The target is the mRNA interferase RelE/StbE from Pseudomonadota: MKTYELKFRKNALKEWNRLDATVRRQLSRKLMERLVEPRVESARLSDMPGCYKIKLVASGYRLIYQVIDGELVVLVIAIGKREADAAYRKAHIRLK

The starting antibody Fv, numbered sequentially along each chain: VH: EVQLQQSGTVLARPGTSVKMSCKASGYTFTNYYIHWVKQRPGQGLEWIGSIKIKNGNTNYKQKFKGKAKLTAVTSASTAYMEVNSLTNEDSAVYYCTRSPKSTYLEYWGQGTLVTVSA VL: DIQMTQTTSSLSASLGDRVTIGCRASQDVIIYLNWYQQKPDGAVRLLIYYARLLESGVPSRFSGSGSGTHFSLTISNLEQEDIGTYFCHQTLDEEWTFGSGTKLEIK

Predicted complex (target, then binder):
């Protein structure tokens, strides 16, 4: 099998559980696509090597994940609203 | 070709123990987990637990803690499960199955039938 | 434990039919949902993982859908070899659980 394994950091899973069902379903669909091809150049975060984002335009949510090629893992780091780059700041802190 | 060859049918008495085997071939044994799944007649599948072959760490479903013991011999590419204090409720087919890190059970052995009767 | 419910315990269908088997989780399992087929002789194989990804070697007439708490397995153009029992399986937490199974028979 050549699909990446999906994993969540503990605090990212807590953020997931606070989302409403519609947002969860939208993120799940996009995560599925990223498990097959996780490195999407247009979604790359330049300040955070190996990290990418998923954006939900209508709801304003962003999900940040890290690609770990050696272990074939997509690791969800943070989920948050676009306001004040909440997901980006959370991911940056959690990776340090 | 990935294969999991399980040991043969066991007829056992109540109160005894059984140890069954699962011999792996066609892949690097130490890179995977081995899981065990129970199926009683007329019932569905029930996960028992897993062993991470690389380091021998085990994880058990709570109801099987103390009831099942998972081990492996890496030089023989073989995983084992021992079920103790057998009762009629332990009469079942037991499957071993392989997973990569923790997410799905991609290859299954043929099953070992255990029958416990007085 | 996360309960996995397959409310249909058995169903009969004709060759060529489209069959849908449902599975519900008692709590959100994201996409950590797999489908297995058990043949009448007891052989088990993985069909679908991560809710909808097709396992290598499984015919494309099998498909999975859903996320969160509601999932389904669809078999299009039913064939004789599809006789068996179908189980859903969640792997979100360390207390893995299966659905009770749905037995599929061909008329």
């Amino acid at each position: 099998m050549k699909t990446y394994e999906l994993k969540f950091r503990k605090n990212a899973l807590k953020e997931w559980n606070r989302l409403d069902a519609t947002v969860r379903r939208q993120l799940s669909r996009k995560l599925m696509e990223r498990l097959v091809e996780p490195r999407v150049e247009s979604a790359r975060l330049s300040d955070m090597p190996g990290c990418y984002k998923i954006k939900l335009v209508a709801s304003g949510y962003r999900l940040i994940y890290q690609v770990i090629d050696g272990e074939l893992v997509v690791l969800v780091i943070a989920i948050g609203k676009r306001e004040a780059d909440a997901a980006y700041r959370k991911a940056h802190i959690r990776l340090k | 070709e990935v294969q999991l060859q399980q040991s043969g049918t066991v007829l056992a008495r109540p109160g005894t123990s059984v140890k069954m085997s699962c011999k792996a071939s066609g892949y690097t044994f130490t890179n995977y987990y081995i899981h065990w799944v129970k199926q009683r007649p007329g019932q569905g599948l029930e996960w028992i637990g897993s062993i991470k072959i690389k380091n021998g760490n085990t994880n058990y479903k709570q109801k099987f803690k103390g009831k099942a013991k998972l081990t492996a011999v890496t030089s023989a590419s073989t995983a084992y499960m021992e079920v103790n204090s057998l009762t009629n409720e332990d009469s079942a087919v037991y499957y071993c199955t392989r997973s990569p890190k923790s997410t799905y059970l991609e290859y299954w052995g043929q099953g070992t039938l255990v029958t416990v009767s007085a | 434990d996360i309960q996995m419910t397959q409310t249909t315990s058995s169903l009969s269908a004709s060759l060529g039919d489209r069959v849908t088997i449902g599975c519900r989780a008692s709590q959100d399992v994201i996409i950590y949902l797999n489908w297995y087929q058990q043949k009448p002789d007891g052989a088990v194989r993985l069909l679908i993982y991560y809710a909808r990804l097709l396992e290598s070697g499984v015919p494309s007439r099998f498909s999975g859908s859903g996320s969160g708490t509601h999932f389904s397995l669809t078999i299009s153009n039913l064939e004789q070899e599809d006789i068996g029992t179908y189980f859903c399986h969640q792997t979100l937490d360390e207390e893995w659980t299966f659905g009770s199974g749905t037995k599929l028979e061909i008329k």

Every structure and every change in binding described here is computed, and none has been measured.

The first trial, VL D28N/Y32L, is predicted to bind far more weakly than the starting design, with no reliable pose. In CDR-L1, Asp28 hydrogen-bonds to the target's Trp16 and forms a salt bridge with its Arg24, which neutral asparagine cannot do. VL Tyr32 hydrogen-bonds to the backbone of target Leu6, which a leucine side chain cannot do. Either loss could matter.

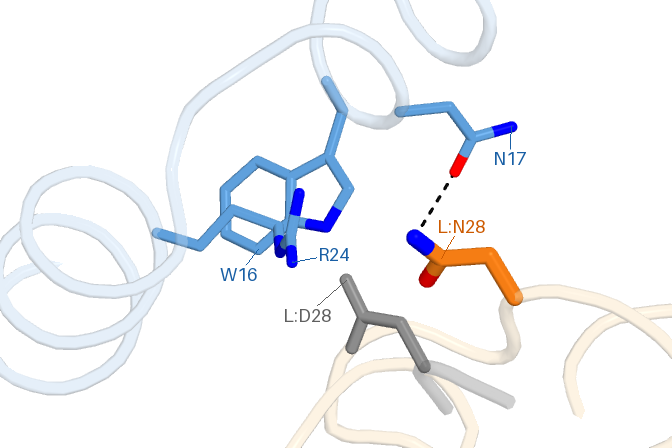
VL D28N near target Trp16 and Arg24, with the old side chain gray, the new one orange and target residues blue. In every panel, a dashed line is a polar contact in that particular model; the text counts only contacts that most of the models share.

VH Y104H with VL Y32L/Y50A greatly underperforms the starting design in silico, and its placement is uncertain. VH Tyr104 has no steady contact to lose. VL Tyr50, in CDR-L2, rests against the target's Leu6 and Leu35 and hydrogen-bonds to the Leu6 backbone, so removing both VL tyrosines plausibly strips that strand of its partners.

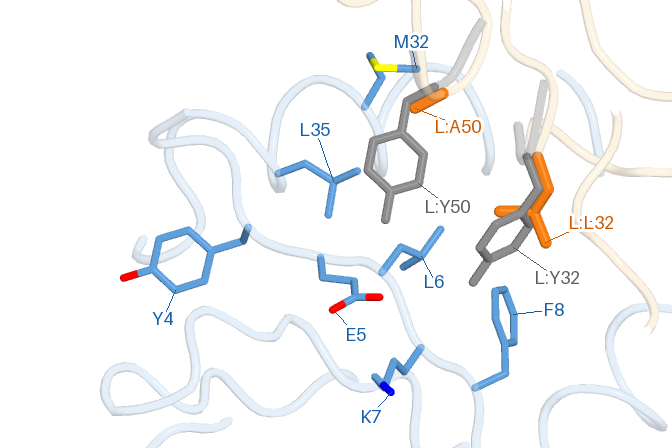
VL Y50A and Y32L, laid onto the earlier pose, near target Leu6 and Leu35.

VH Y104N with VL Y50F/E55Y is expected to be a much weaker binder, with no trustworthy pose. Of the three original residues, only VL Tyr50 steadily touches the target. Phenylalanine keeps its ring but lacks the hydroxyl, making the backbone hydrogen bond a suspect.

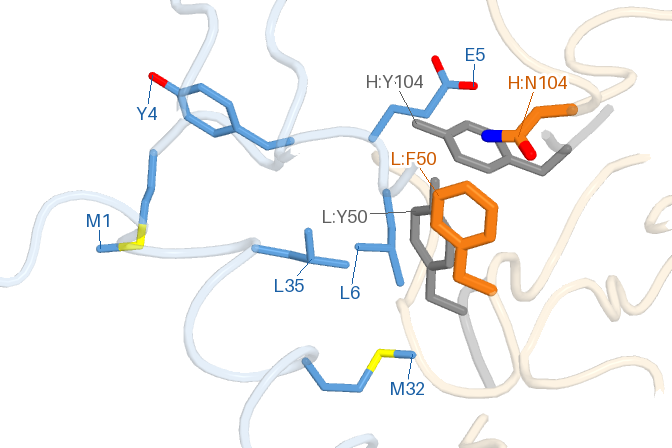
VL Y50F and VH Y104N, with target Met1, Leu6 and Leu35.

VL Y50F/R52Y is predicted to diminish binding sharply, and the complex cannot be modelled with confidence. The hydroxyl at VL 50 is missing again, while a bulky ring replaces the flexible VL Arg52 that lies against target Met32. The two effects cannot be separated.

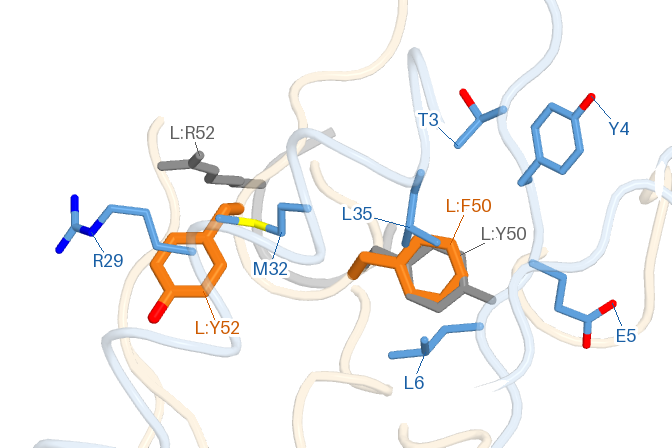
VL Y50F and R52Y, with target Leu6, Arg29 and Met32.

VH P100L with VL L92F is predicted to bind more tightly and becomes the incumbent. Neither proline nor leucine at VH 100 makes a steady contact here. In CDR-L3, however, Phe92 reaches the target's helical Leu13, which Leu92 did not. That added hydrophobic contact may explain the gain, though a change in the shape of CDR-H3 could contribute.

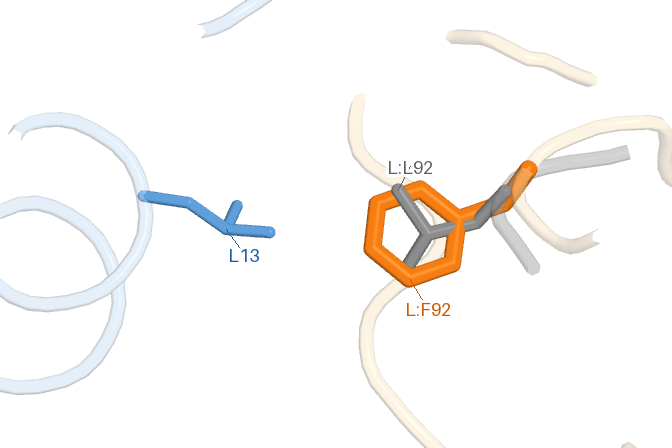
VL L92F beside target Leu13.

VH S102L with VL I30V/F92Y falls far below the incumbent in silico and yields no dependable pose. VH Ser102 only grazes target Glu5, whereas VL Ile30 and Phe92 sit on the hydrophobic patch of target Phe8, Leu13 and Trp16. A hydroxyl at VL 92 might be unwelcome there, but nothing isolates it.

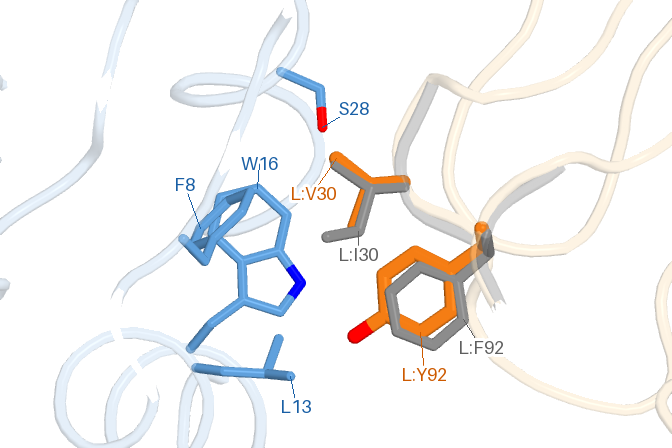
VL I30V and F92Y, laid onto the earlier pose, near target Phe8, Leu13 and Trp16.

VL I30V/Y32S/R52A is predicted to boost binding, and all three substitutions carry forward. Val30 keeps the contacts with target Phe8 and Trp16. Ala52 still touches target Met32 but no longer holds a positive charge near target Arg29, probably relieving repulsion. Ser32 gives up the tyrosine's hold on target Leu6, so that hold is dispensable in this combination. Elsewhere, VL Phe92 gains target Phe8, and VH Lys101 gains target Leu72.

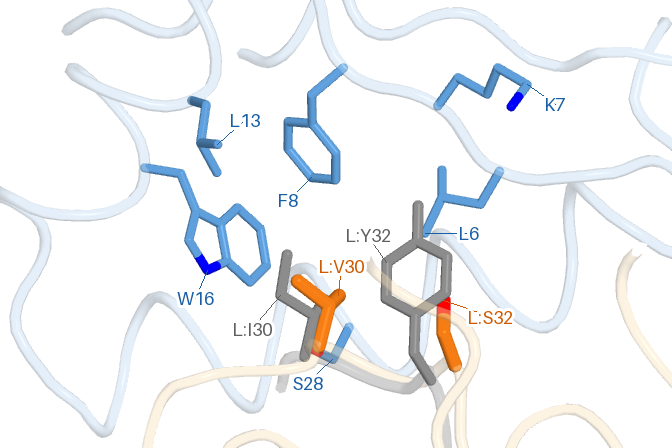
VL I30V and Y32S, with target Leu6, Phe8 and Trp16.

VL I31T/Y50W is expected to be a far weaker binder than the new incumbent, with its position on the target unresolved. Ile31 nestles among target Leu6, Ser28 and Met32, where threonine would be smaller and more polar. Tryptophan at VL 50 is larger than tyrosine and probably cannot reproduce its bond to the target backbone.

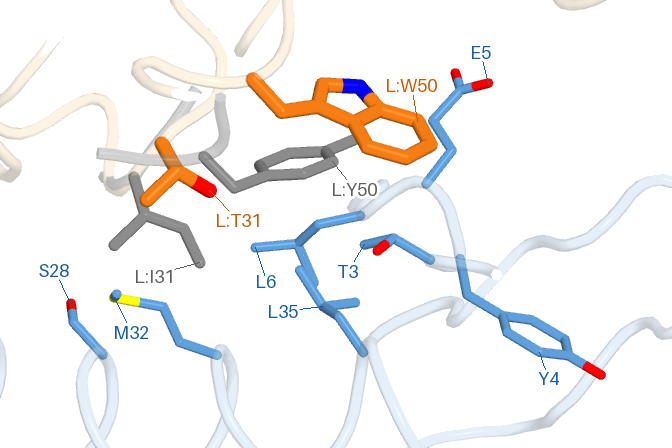
VL Y50W and I31T, with target Leu6, Ser28, Met32 and Leu35.

VH K101W with VL I31G/F92W is predicted to bind much more weakly, and no convincing pose emerges. Lys101, in CDR-H3, forms a salt bridge with target Glu5 and a hydrogen bond to the backbone of target Glu71. Tryptophan removes that charge, glycine removes the VL 31 side chain, and a larger ring at VL 92 may crowd target Phe8 and Leu13.

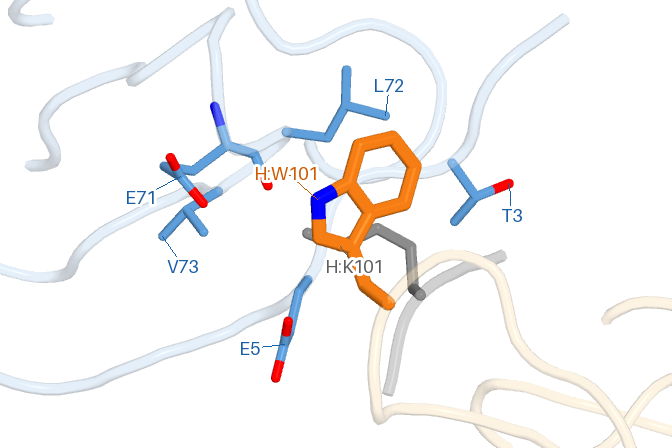
VH K101W, laid onto the earlier pose, near target Glu5, Glu71 and Leu72.

VL D28I/Y49R/A52M underperforms heavily in silico. Ile28 touches target Asn17 but loses the bonds to target Trp16 and Arg24. Arg49, in the framework, still hydrogen-bonds to target Thr3 and adds the backbone of target Met1, while Met52 keeps target Met32. VL Tyr50 trades its backbone bond from target Leu6 to Tyr4, and the VH Lys101 packing on Glu5 and VL Leu53 packing on Val36 disappear. The new contacts apparently cannot repay these losses.

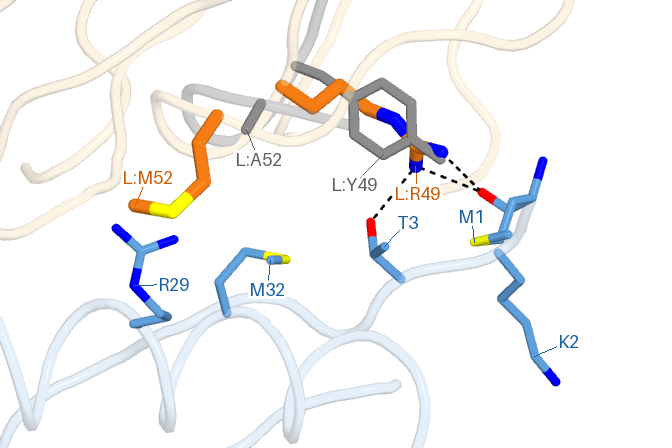
VL Y49R and A52M, with target Met1, Thr3 and Met32.

VH K101N/S102R with VL D93S outperforms the incumbent in silico and replaces it. Asn101 exchanges the lysine's contacts, including its salt bridge, for hydrogen bonds to the backbone of target Thr3 and Leu72; an amide suits this role because it can both donate and accept. VH Arg102 only brushes target Glu5, and VL 93 stays out of steady contact.

Around them, VH Lys52 gains a salt bridge with target Glu71, VH Leu100 meets target Leu72, and VH Tyr104 meets target Thr3. This broader VH footing seems to outweigh the VL contacts lost with target Thr3, Leu6 and Val36.

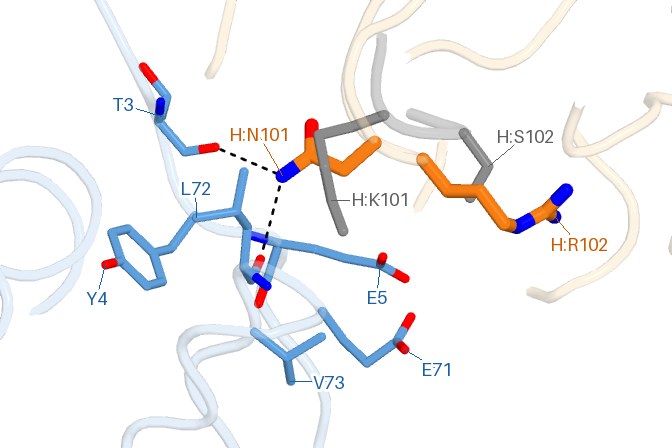
VH K101N and S102R, with target Thr3, Glu5, Glu71 and Leu72.

VH L100V/R102L with VL Y50F is predicted to diminish binding. Phe50 still lies against target Thr3 and Leu35 but loses the backbone bonds to target Tyr4 and Leu6, consistent with a role for the hydroxyl. The shorter VH Val100 leaves target Lys2 and hardly reaches Leu72, and VH Asn101 loses its bond to Leu72. VH Leu102 gains packing and a backbone hydrogen bond with target Glu5, seemingly too little to compensate.

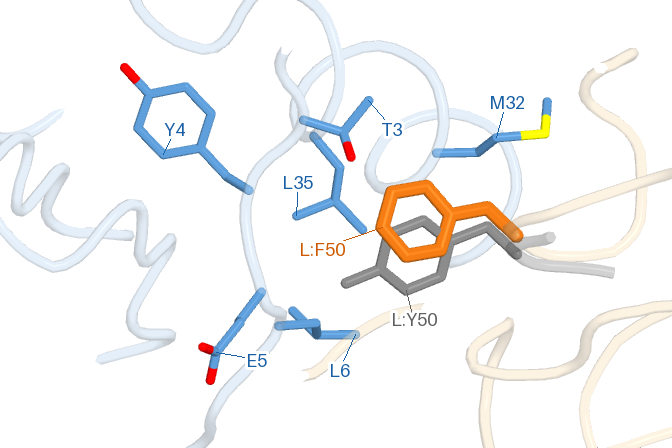
VL Y50F, with target Thr3, Tyr4, Leu6 and Leu35.

VH R102K/Y104H with VL V30I is expected to bind about as well as the incumbent, which stays. VH Lys102 skims target Glu5 as arginine did, and VL Ile30 keeps target Phe8 and Trp16 while losing Leu6. VH His104 drops the tyrosine's hydrogen bond and packing with target Thr3, suggesting that these contribute little.

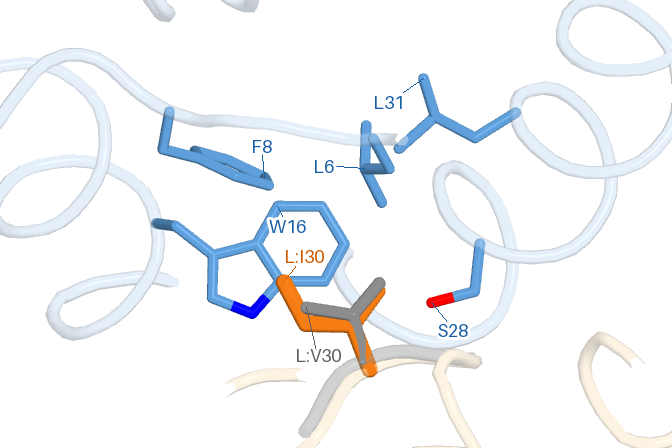
VL V30I, with target Leu6, Phe8 and Trp16.

VH L100D with VL I31V/A52V is predicted to bind more weakly. Charged Asp100 abandons the leucine's packing on target Lys2 and Leu72, and VH Asn101 again loses its Leu72 bond. VL Val31 no longer reaches target Leu35, VL Tyr49 slips off target Thr3, and VL Val52 merely preserves the contact with target Met32. Lost hydrophobic packing is a likely cause, despite new CDR-L1 contacts with target Trp16 and Ser28.

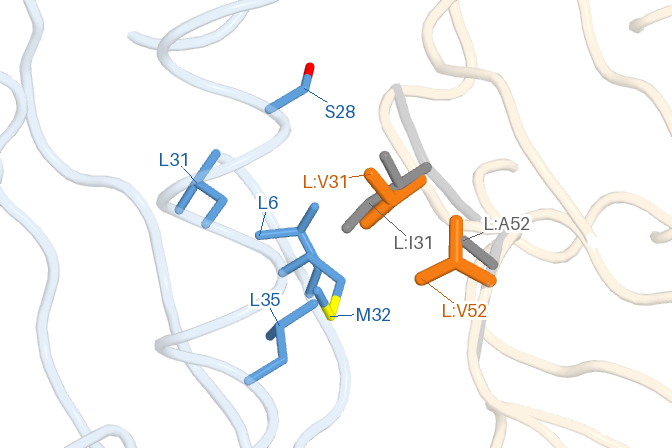
VL I31V and A52V, with target Ser28, Met32 and Leu35.

VH N101F with VL D28L is expected to be a far weaker binder, and the model cannot place it reliably. Both substitutions put hydrophobic side chains where polar ones made hydrogen bonds, VH Asn101 to the target backbone and VL Asp28 to target Trp16 and Arg24.

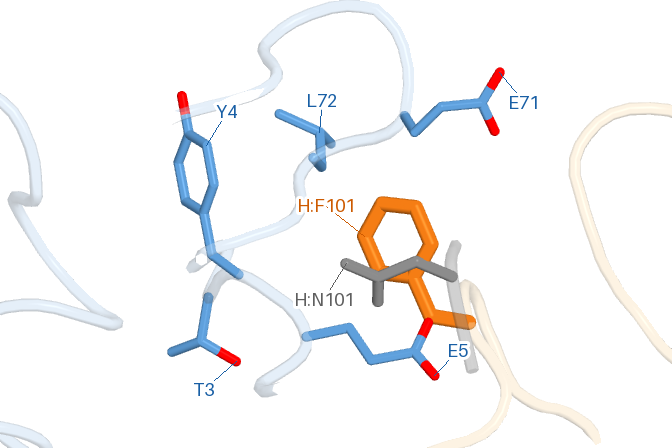
VH N101F, with target Thr3 and Leu72.

VL D28P/S32I/F92I underperforms by a wide margin in silico, without a credible pose. Proline cannot supply the salt bridge to target Arg24, and Ile92 lacks the ring that covers target Phe8 and Leu13. Ile32 adds bulk where serine scarcely meets target Leu6. Any of the three could be responsible.

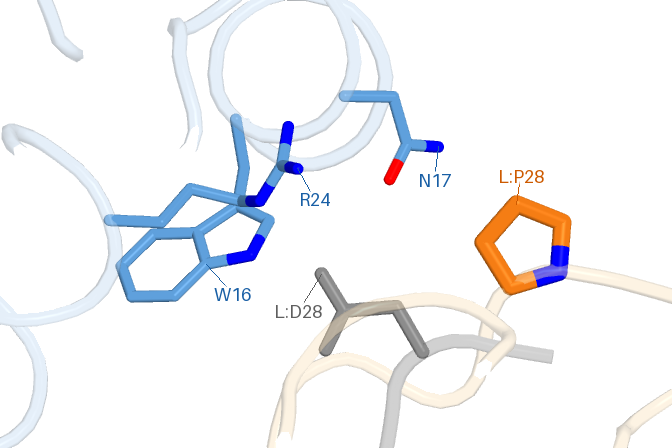
VL D28P near target Trp16 and Arg24.

The best design overall carries VH P100L/K101N/S102R and VL I30V/Y32S/R52A/L92F/D93S. It is predicted to bind far more tightly than the starting design, through a confidently modelled interface.

Its sequence is: VH: EVQLQQSGTVLARPGTSVKMSCKASGYTFTNYYIHWVKQRPGQGLEWIGSIKIKNGNTNYKQKFKGKAKLTAVTSASTAYMEVNSLTNEDSAVYYCTRSLNRTYLEYWGQGTLVTVSA VL: DIQMTQTTSSLSASLGDRVTIGCRASQDVVISLNWYQQKPDGAVRLLIYYAALLESGVPSRFSGSGSGTHFSLTISNLEQEDIGTYFCHQTFSEEWTFGSGTKLEIK

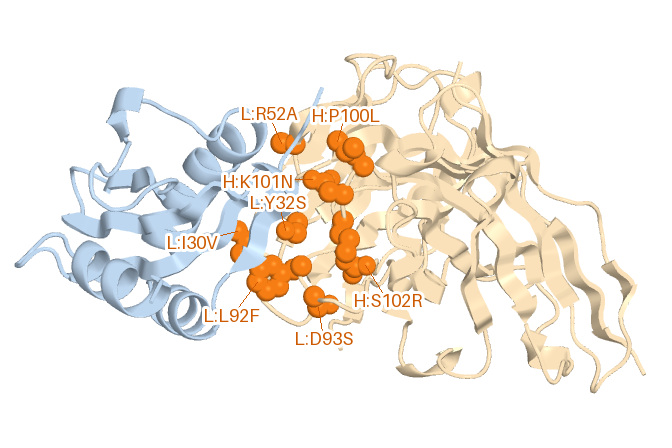
The whole final complex, target pale blue and binder pale orange, with side chains that differ from the start as orange spheres.

The predictions favor a binder that hydrogen-bonds to the target's backbone and covers the hydrophobic surface alongside, although substitutions always came in groups, so individual roles remain inferences. Tyrosine at VL 50 serves the backbone of target Tyr4 and Leu6, and asparagine at VH 101 serves that of Thr3 and Leu72. Aspartate at VL 28 pairs with target Trp16 and Arg24, and lysine at VH 52 with Glu71.

For packing, the models prefer phenylalanine at VL 92 and valine or isoleucine at VL 30 over target Phe8, Leu13 and Trp16. They also favor isoleucine at VL 31 against target Met32 and Leu35, leucine at VH 100 against Leu72, and a small, neutral residue at VL 52 near Arg29. VH 102 and 104 appear to tolerate some variation. The changes to avoid, on these predictions, are removing the charge at VL 28, replacing the tyrosine at VL 50, shrinking VL 31 or VH 100, exchanging the phenylalanine at VL 92, and putting a large aromatic at VH 101.